# Reshaping a nanobody against Syd

The target is the protein Syd from Idiomarina loihiensis: MKTLEESIDALMTRYKENVPVRYTEYVEEWNSPIYGTVIDENTVEWTPCRQPEALNFDDLESALEMSFHQSIKTLFGRWYAGDLALDYQGHTISLLQTQSAEDGERLLENITGHILMKRRLKQPETVFIGLGSEDDGLLVTIDNQSGAVGLEWVGKEQHDVLSDSLAAWLDNCQPQVETDKNS

The starting binder is a nanobody (VHH): EVQLVESGGGLVQAGGSLRLFCAASGFTVSDNYMAWLRQAPGKRREWVALIHSSGRTDYADSVKDRFTISRDNAKNTVSLQMNSLKPEDTAIYFCAAKTPYRWRSIEYDYWGQGTQVTVSS

The predicted pose of the binder on its target:
């Protein structure tokens, strides 16, 4: 059985092998450590790199008076990367990553907002880790208590459980291969 | 259906104040990034102020300390208090919303129709 770190690293390796040139939005002021060749004013090539210090959840845990599931902290604390375009059993998924320490701070702000929403709605607390690429309202989330990976509409509870664990789920994700469209 | 409707625009003398309102339907303002942008005649649309889903606010340098973005979650509205207005603040002001789940995107998902603010000297 792979550790979660091993599953994340294996996915990153598969991604680099199957998507040899990777693009993300370019914002010069961000000066992200993943940035490579600038293609144009809005587009840059990127390469993943290990976080030198893992994104720290301690202040957020104190402020929210909660503990985050370890899989969430490991996922967002391992690499700086662009979002990964993945396929999972026919579902198109964008797996979220952070591109820098500053981007990690923005992620933590957004996790705060999500948790506050779940509390307002009296729903089980989840943390988003991915998006359905074709639908802005569909999230891939981790249930904070169980660690289960599931689908949920923004503002609703998980309606489909995809896997009991993040490691198992990642092991079954494949890099999405861009297809040529003829219409 | 998501809708954003701005109101509160009008004519005001330089040095004056004005408060804009944005009413949202079809989603909850506190669950999203909410922003004000503006467009002066012949110019590109520019960002003015942002309130994050967490509640944190950010401002463009040109309006910092003069404008205040806020939200009223009970009324599902966002407002922009504009003080010490200058002729260069003359523009159509737009309310816009963006999902916090694609926070790096520079594009807003939903837009209002805009409200005119005119500052006379």
């Amino acid at each position: 059985m792979k550790t979660l770190e091993e599953s994340i690293d294996a996915l990153m390796t598969r991604y680099k092998e199957n998507v040899p040139v990777r693009y993300t939005e370019y914002v010069e002021e961000w000066n992200s450590p993943i940035y490579g060749t600038v293609i144009d004013e809005n587009t840059v090539e990127w390469t993943p790199c290990r976080q030198p210090e893992a994104l720290n959840f301690d202040d957020l845990e104190s402020a929210l008076e909660m503990s985050f599931h370890q899989s969430i902290k490991t996922l967002f604390g391992r690499w700086y990367a662009g979002d990964l375009a993945l396929d999972y059993q026919g579902h198109t998924i964008s797996l979220l990553q952070t591109q820098s320490a500053e981007d990690g701070e923005r992620l933590l702000e957004n996790i705060t907002g999500h948790i506050l929403m779940k509390r307002r709605l009296k729903q089980p607390e989840t943390v988003f880790i991915g998006l359905g690429s074709e639908d802005d309202g569909l999230l891939v989330t981790i249930d904070n208590q169980s660690g289960a990976v599931g689908l949920e509409w923004v503002g609703k509870e998980q309606h489909d459980v995809l896997s009991d664990s993040l490691a198992a789920w990642l092991d079954n994700c494949q890099p999405q291969v861009e297809t040529d469209k003829n219409s | 259906e998501v809708q954003l409707v701005e109101s509160g625009g009008g004519l005001v003398q330089a040095g004056g104040s004005l408060r804009l309102f944005c009413a949202a339907s079809g989603f909850t303002v506190s669950d999203n990034y909410m922003a004000w942008l503006r467009q002066a005649p012949g110019k590109r649309r520019e960002w003015v102020a942002l309130i994050h889903s967490s509640g944190r606010t950010d401002y463009a340098d040109s309006v910092k300390d003069r404008f205040t973005i806020s939200r009223d979650n009970a009324k599902n509205t966002v407002s922009l208090q504009m003080n010490s207005l200058k002729p260069e603040d003359t523009a159509i002001y737009f309310c816009a919303a963006k999902t916090p789940y694609r926070w790096r995107s520079i594009e807003y998902d939903y837009w209002g129709q805009g409200t005119q603010v005119t500052v006379s000297s």

The site on Syd centres on a helical stretch from D103 to R120, flanked by strand and loop residues. The nanobody approaches with all three binding loops, CDR1, CDR2 and CDR3. Numbering runs sequentially along each chain, rather than by an antibody scheme. All structures and binding changes here are computed, not measured.

Each round makes swaps in the baseline, the best design so far.

## Round 1: R56Y/I106T

R56 in CDR2 grazes Syd's E109, and I106 in CDR3 grazes Syd's E25. Is R56Y/I106T worth pursuing for binding?

Prediction: No, it binds worse. Y56 stays marginal, while T106 hydrogen-bonds to E25 and the binder's H52 to Syd's N110. Losing a positive charge near E109 may outweigh those gains. The starting design remains the baseline.

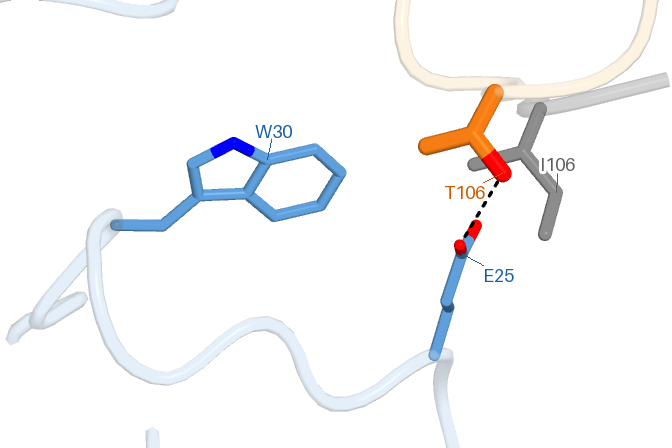
I106T beside Syd's E25 and W30, with the old side chain gray, the new one orange and target residues blue. The close-ups each come from a single predicted structure, whose polar contacts are dashed; the text follows the consensus of the predictions, so the two can differ.

## Round 2: S105K/I106T

S105 and I106, neighbours in CDR3, both just reach Syd's E25. With S105K/I106T, is binding tightened or loosened?

Prediction: Tightened slightly, by the look of it. Neither new residue does more than brush E25, so the contacts offer no clear explanation. Both swaps enter the baseline.

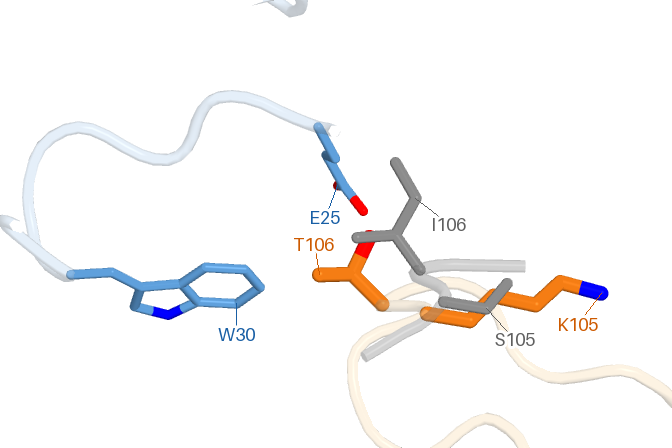
S105K/I106T beside Syd's E25 and W30.

## Round 3: S53T/K105S

S53 in CDR2 skims Syd's G113, and the binder's K105 skims Syd's E25. If we introduce S53T/K105S, should we expect the binder to improve?

Prediction: Yes, improvement expected. T53 lightly touches Syd's E109, N110 and G113, S105 stays peripheral, and the binder's Y101 gains packing against Syd's L131. Threonine's extra methyl may fit the helix more closely, though neither swap is isolated. Both carry forward.

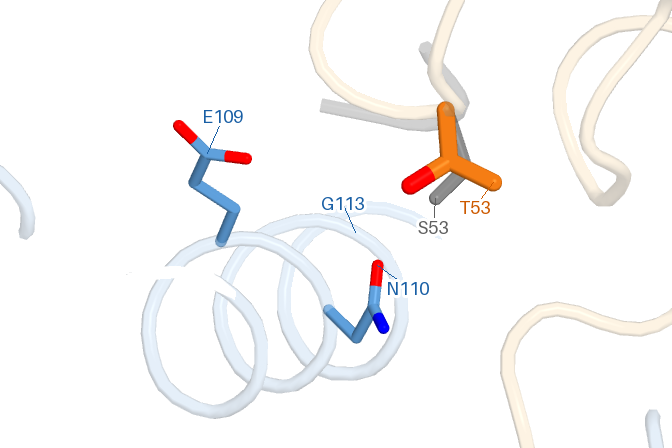
S53T beside Syd's E109, N110 and G113.

## Round 4: T53N/S105K

The binder's T53 sits lightly on Syd's E109, N110 and G113, and its S105 on Syd's E25. Is binding better after T53N/S105K, or not?

Prediction: Not better, but slightly worse. N53 hydrogen-bonds to the backbone of N110 and rests on G113, K105 remains marginal, and the binder's Y101 leaves Syd's L131. The new bond may not repay the cost of stripping water from an amide. The baseline holds.

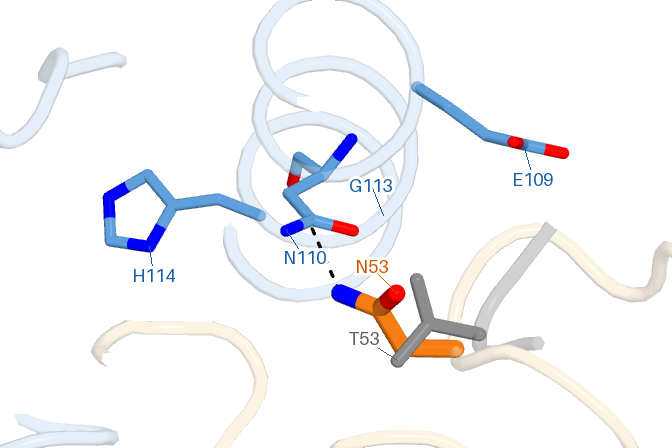
T53N beside Syd's E109, N110, G113 and H114.

## Round 5: T53S/R56S/D58Y

In the baseline's CDR2, T53 skims the helix, R56 forms a salt bridge with Syd's E109, and D58 has no lasting contact. Is T53S/R56S/D58Y worth pursuing?

Prediction: No, it binds worse. S56 and Y58 both hydrogen-bond to E109, with Y58 also lying against it, while S53 grazes only Syd's G113. Neutral partners may be poor substitutes for arginine's charge, but three simultaneous swaps blur the cause. None is kept.

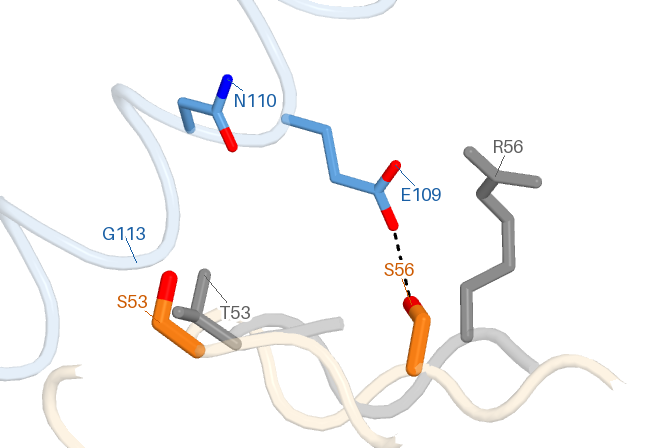
T53S/R56S beside Syd's E109, N110 and G113.

## Round 6: T53A

The binder's T53 brushes Syd's E109, N110 and G113. With T53A, which removes a hydroxyl and a methyl, is binding tightened or loosened?

Prediction: Loosened, it seems. A53 just reaches G113. The binder's S54 gains contacts, but its R56 loses the bridge to E109, and its Y33 and Y101 lose some packing. Threonine may help position the surrounding residues, and it stays.

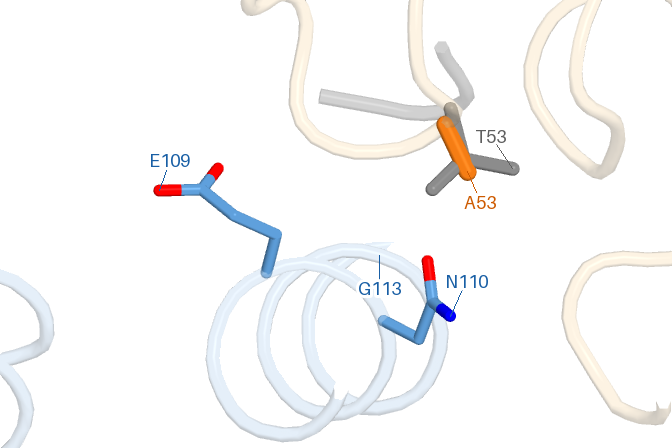
T53A beside Syd's E109, N110 and G113.

## Round 7: P100I

P100 in CDR3 lies against Syd's N110 and makes a backbone hydrogen bond with it. If we introduce P100I, should we expect improvement?

Prediction: No, expect no meaningful change. I100 keeps both interactions and also reaches Syd's H114. CDR2 gains contacts with Syd's E109 while the binder's Y33 and Y101 lose some packing, so the effects may cancel. The baseline is unchanged.

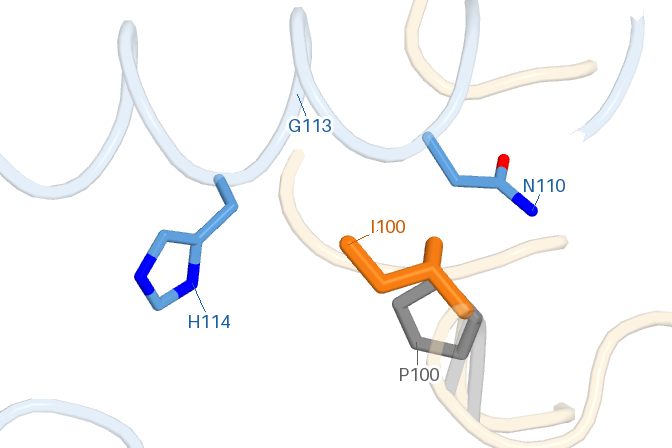
P100I beside Syd's N110, G113 and H114.

## Round 8: T53S/T99I

The binder's T53 skims the helix, while T99 in CDR3 has no consistent partner on Syd. Is binding better after T53S/T99I, or not?

Prediction: Not at all. It's far worse. S53 brushes Syd's E109 and G113, and I99 brushes Syd's D136. These contacts do not explain so large a drop, although isoleucine might disturb the shape of CDR3 or sit poorly near a carboxylate. Both swaps are dropped.

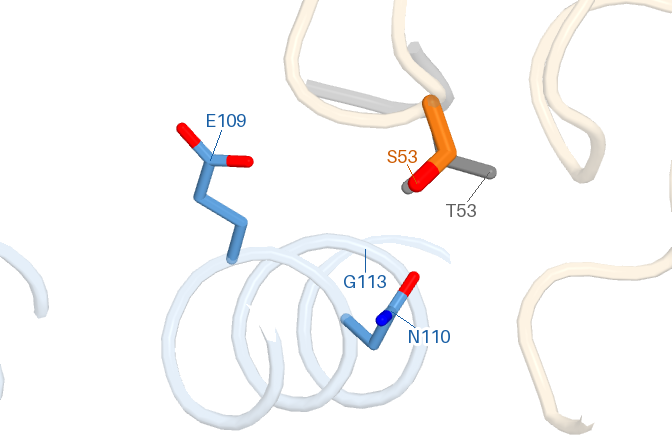
T53S beside Syd's E109, N110 and G113.

## Round 9: S54T/P100I

In this baseline, S54 in CDR2 has no stable contact, and P100 in CDR3 holds Syd's N110. Is S54T/P100I worth pursuing for binding?

Prediction: Yes, it binds slightly better. T54 settles against Syd's T112, and I100 keeps N110 while adding Syd's H114. Since P100I alone is neutral, the gain seems to need T54, perhaps through packing by its methyl group. The pair joins the baseline.

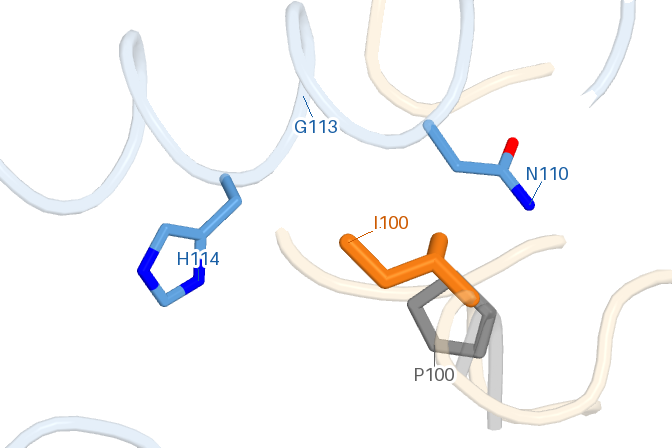
P100I beside Syd's N110, G113 and H114.

## Round 10: D31W/T54W

D31 in CDR1 rests on Syd's M117 and forms a salt bridge with its R120, while the binder's T54 meets Syd's T112. With D31W/T54W, is binding tightened or loosened?

Prediction: Loosened, by the look of it. W31 spreads over Syd's M117, L121, V154 and G155, and W54 over its E109 and G113. The added aromatic surface may not make up for the lost salt bridge and T112 contact. Neither swap stays.

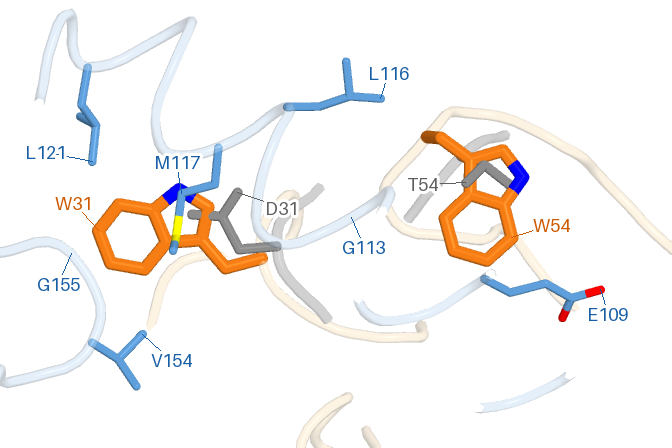
D31W/T54W beside Syd's E109, G113, L116, M117, L121, V154 and G155.

## Round 11: T54S/S105K

The binder's T54 leans on Syd's T112, and its S105 grazes Syd's E25. If we introduce T54S/S105K, should we expect the binder to improve?

Prediction: No, expect a decline. S54 hydrogen-bonds to Syd's E109 instead of meeting T112, and K105 stays peripheral. The binder's H52 and R56 lose interactions with E109, and its I100 leaves Syd's H114. The smaller serine may let CDR2 settle less favorably. The baseline holds.

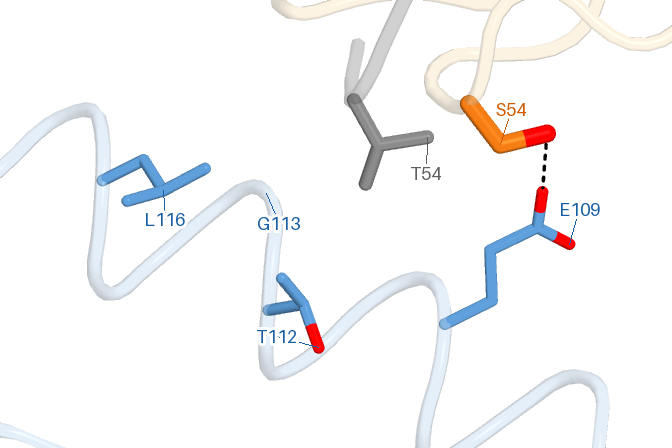
T54S beside Syd's E109, T112, G113 and L116.

## Round 12: T53N/T54S/S105K

The binder's T53 now grazes only Syd's G113, with T54 against Syd's T112 and S105 near Syd's E25. Is binding better after T53N/T54S/S105K, or not?

Prediction: Not better; about the same. N53 skims the helix, S54 bonds to Syd's E109, and K105 forms a salt bridge with Syd's E134. Only N53 distinguishes this from round 11, so it appears to offset that loss, perhaps indirectly by shifting the binder. The baseline stays.

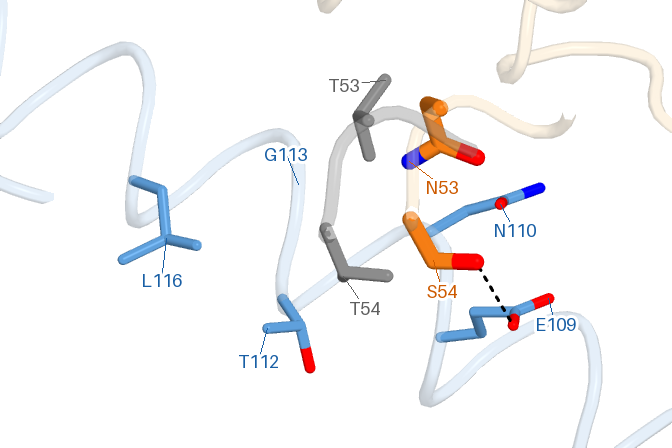
T53N/T54S beside Syd's E109, N110, T112, G113 and L116.

## Round 13: T53S/S105K

The binder's T53 and S105 make only glancing contact, with Syd's G113 and E25 respectively. Is T53S/S105K worth pursuing?

Prediction: Yes, it binds slightly better. S53 still grazes G113, K105 has no regular partner, and the binder's I100 gains packing against G113. That closer fit may help, though neither swap can take sole credit. Both enter the baseline.

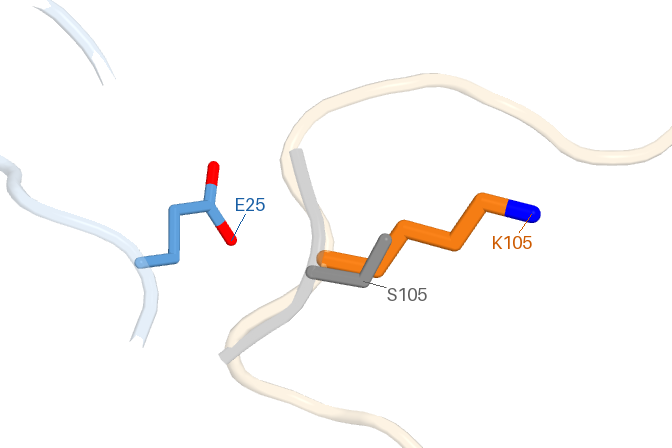
S105K beside Syd's E25.

## Round 14: T54K

The binder's T54 sits against Syd's T112. With T54K, is binding tightened or loosened?

Prediction: Loosened, and by a lot. K54 lies along Syd's E109 and T112, but the binder's H52, R56 and I100 lose packing against Syd's N110, E109 and G113 respectively. The long side chain probably disrupts its neighbours' fit, despite a charge that complements E109. T54 stays.

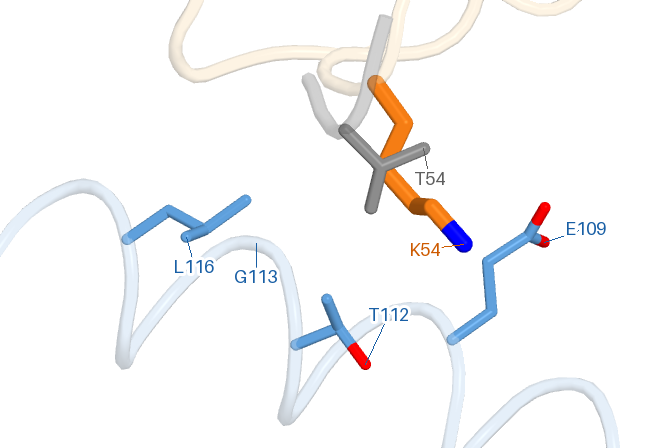
T54K beside Syd's E109, T112, G113 and L116.

## The resulting design: S54T/P100I/S105K/I106T

The best design comes from round 13. It is predicted to bind far better than the start, with a confidently modelled interface.

Its sequence is: EVQLVESGGGLVQAGGSLRLFCAASGFTVSDNYMAWLRQAPGKRREWVALIHSTGRTDYADSVKDRFTISRDNAKNTVSLQMNSLKPEDTAIYFCAAKTIYRWRKTEYDYWGQGTQVTVSS

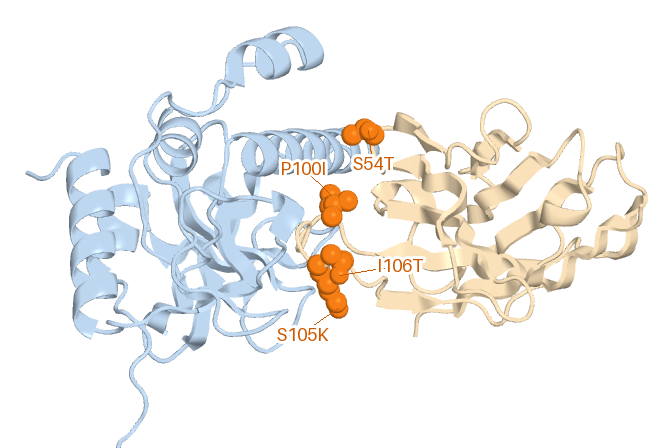
The final complex, with Syd pale blue, the nanobody pale orange and the S54T/P100I/S105K/I106T side chains as orange spheres.

## What does Syd want from a binder?

The predictions favor an interface built around CDR3. I100 lies along Syd's N110, G113 and H114. The aromatic Y101 meets Syd's H114, F128, L139 and V154, and R102 rests on its L131. W103 covers Syd's L96, R106 and L107 and hydrogen-bonds to its D103, while R104 supplies positive charge to Syd's D83 and D103. Binder positions 101 to 104 are never varied, so their importance is inferred from contacts.

Around that core, the favored design pairs the binder's acidic D31 with Syd's R120 and its basic R56 with Syd's E109, while its H52 bonds to Syd's N110. In CDR2, the predictions prefer a compact threonine at 54 and, depending on the neighbours, serine or threonine at 53. The polar K105 and T106 suit the edge of CDR3, though neither is tested alone.

The predictions argue against alanine at 53 and lysine at 54. Less certainly, because the swaps come in combinations, they also disfavor tryptophans at 31 and 54, isoleucine at 99 and replacing R56. They tend to reward small refinements that preserve existing charge pairs over extra contacts gained at their expense.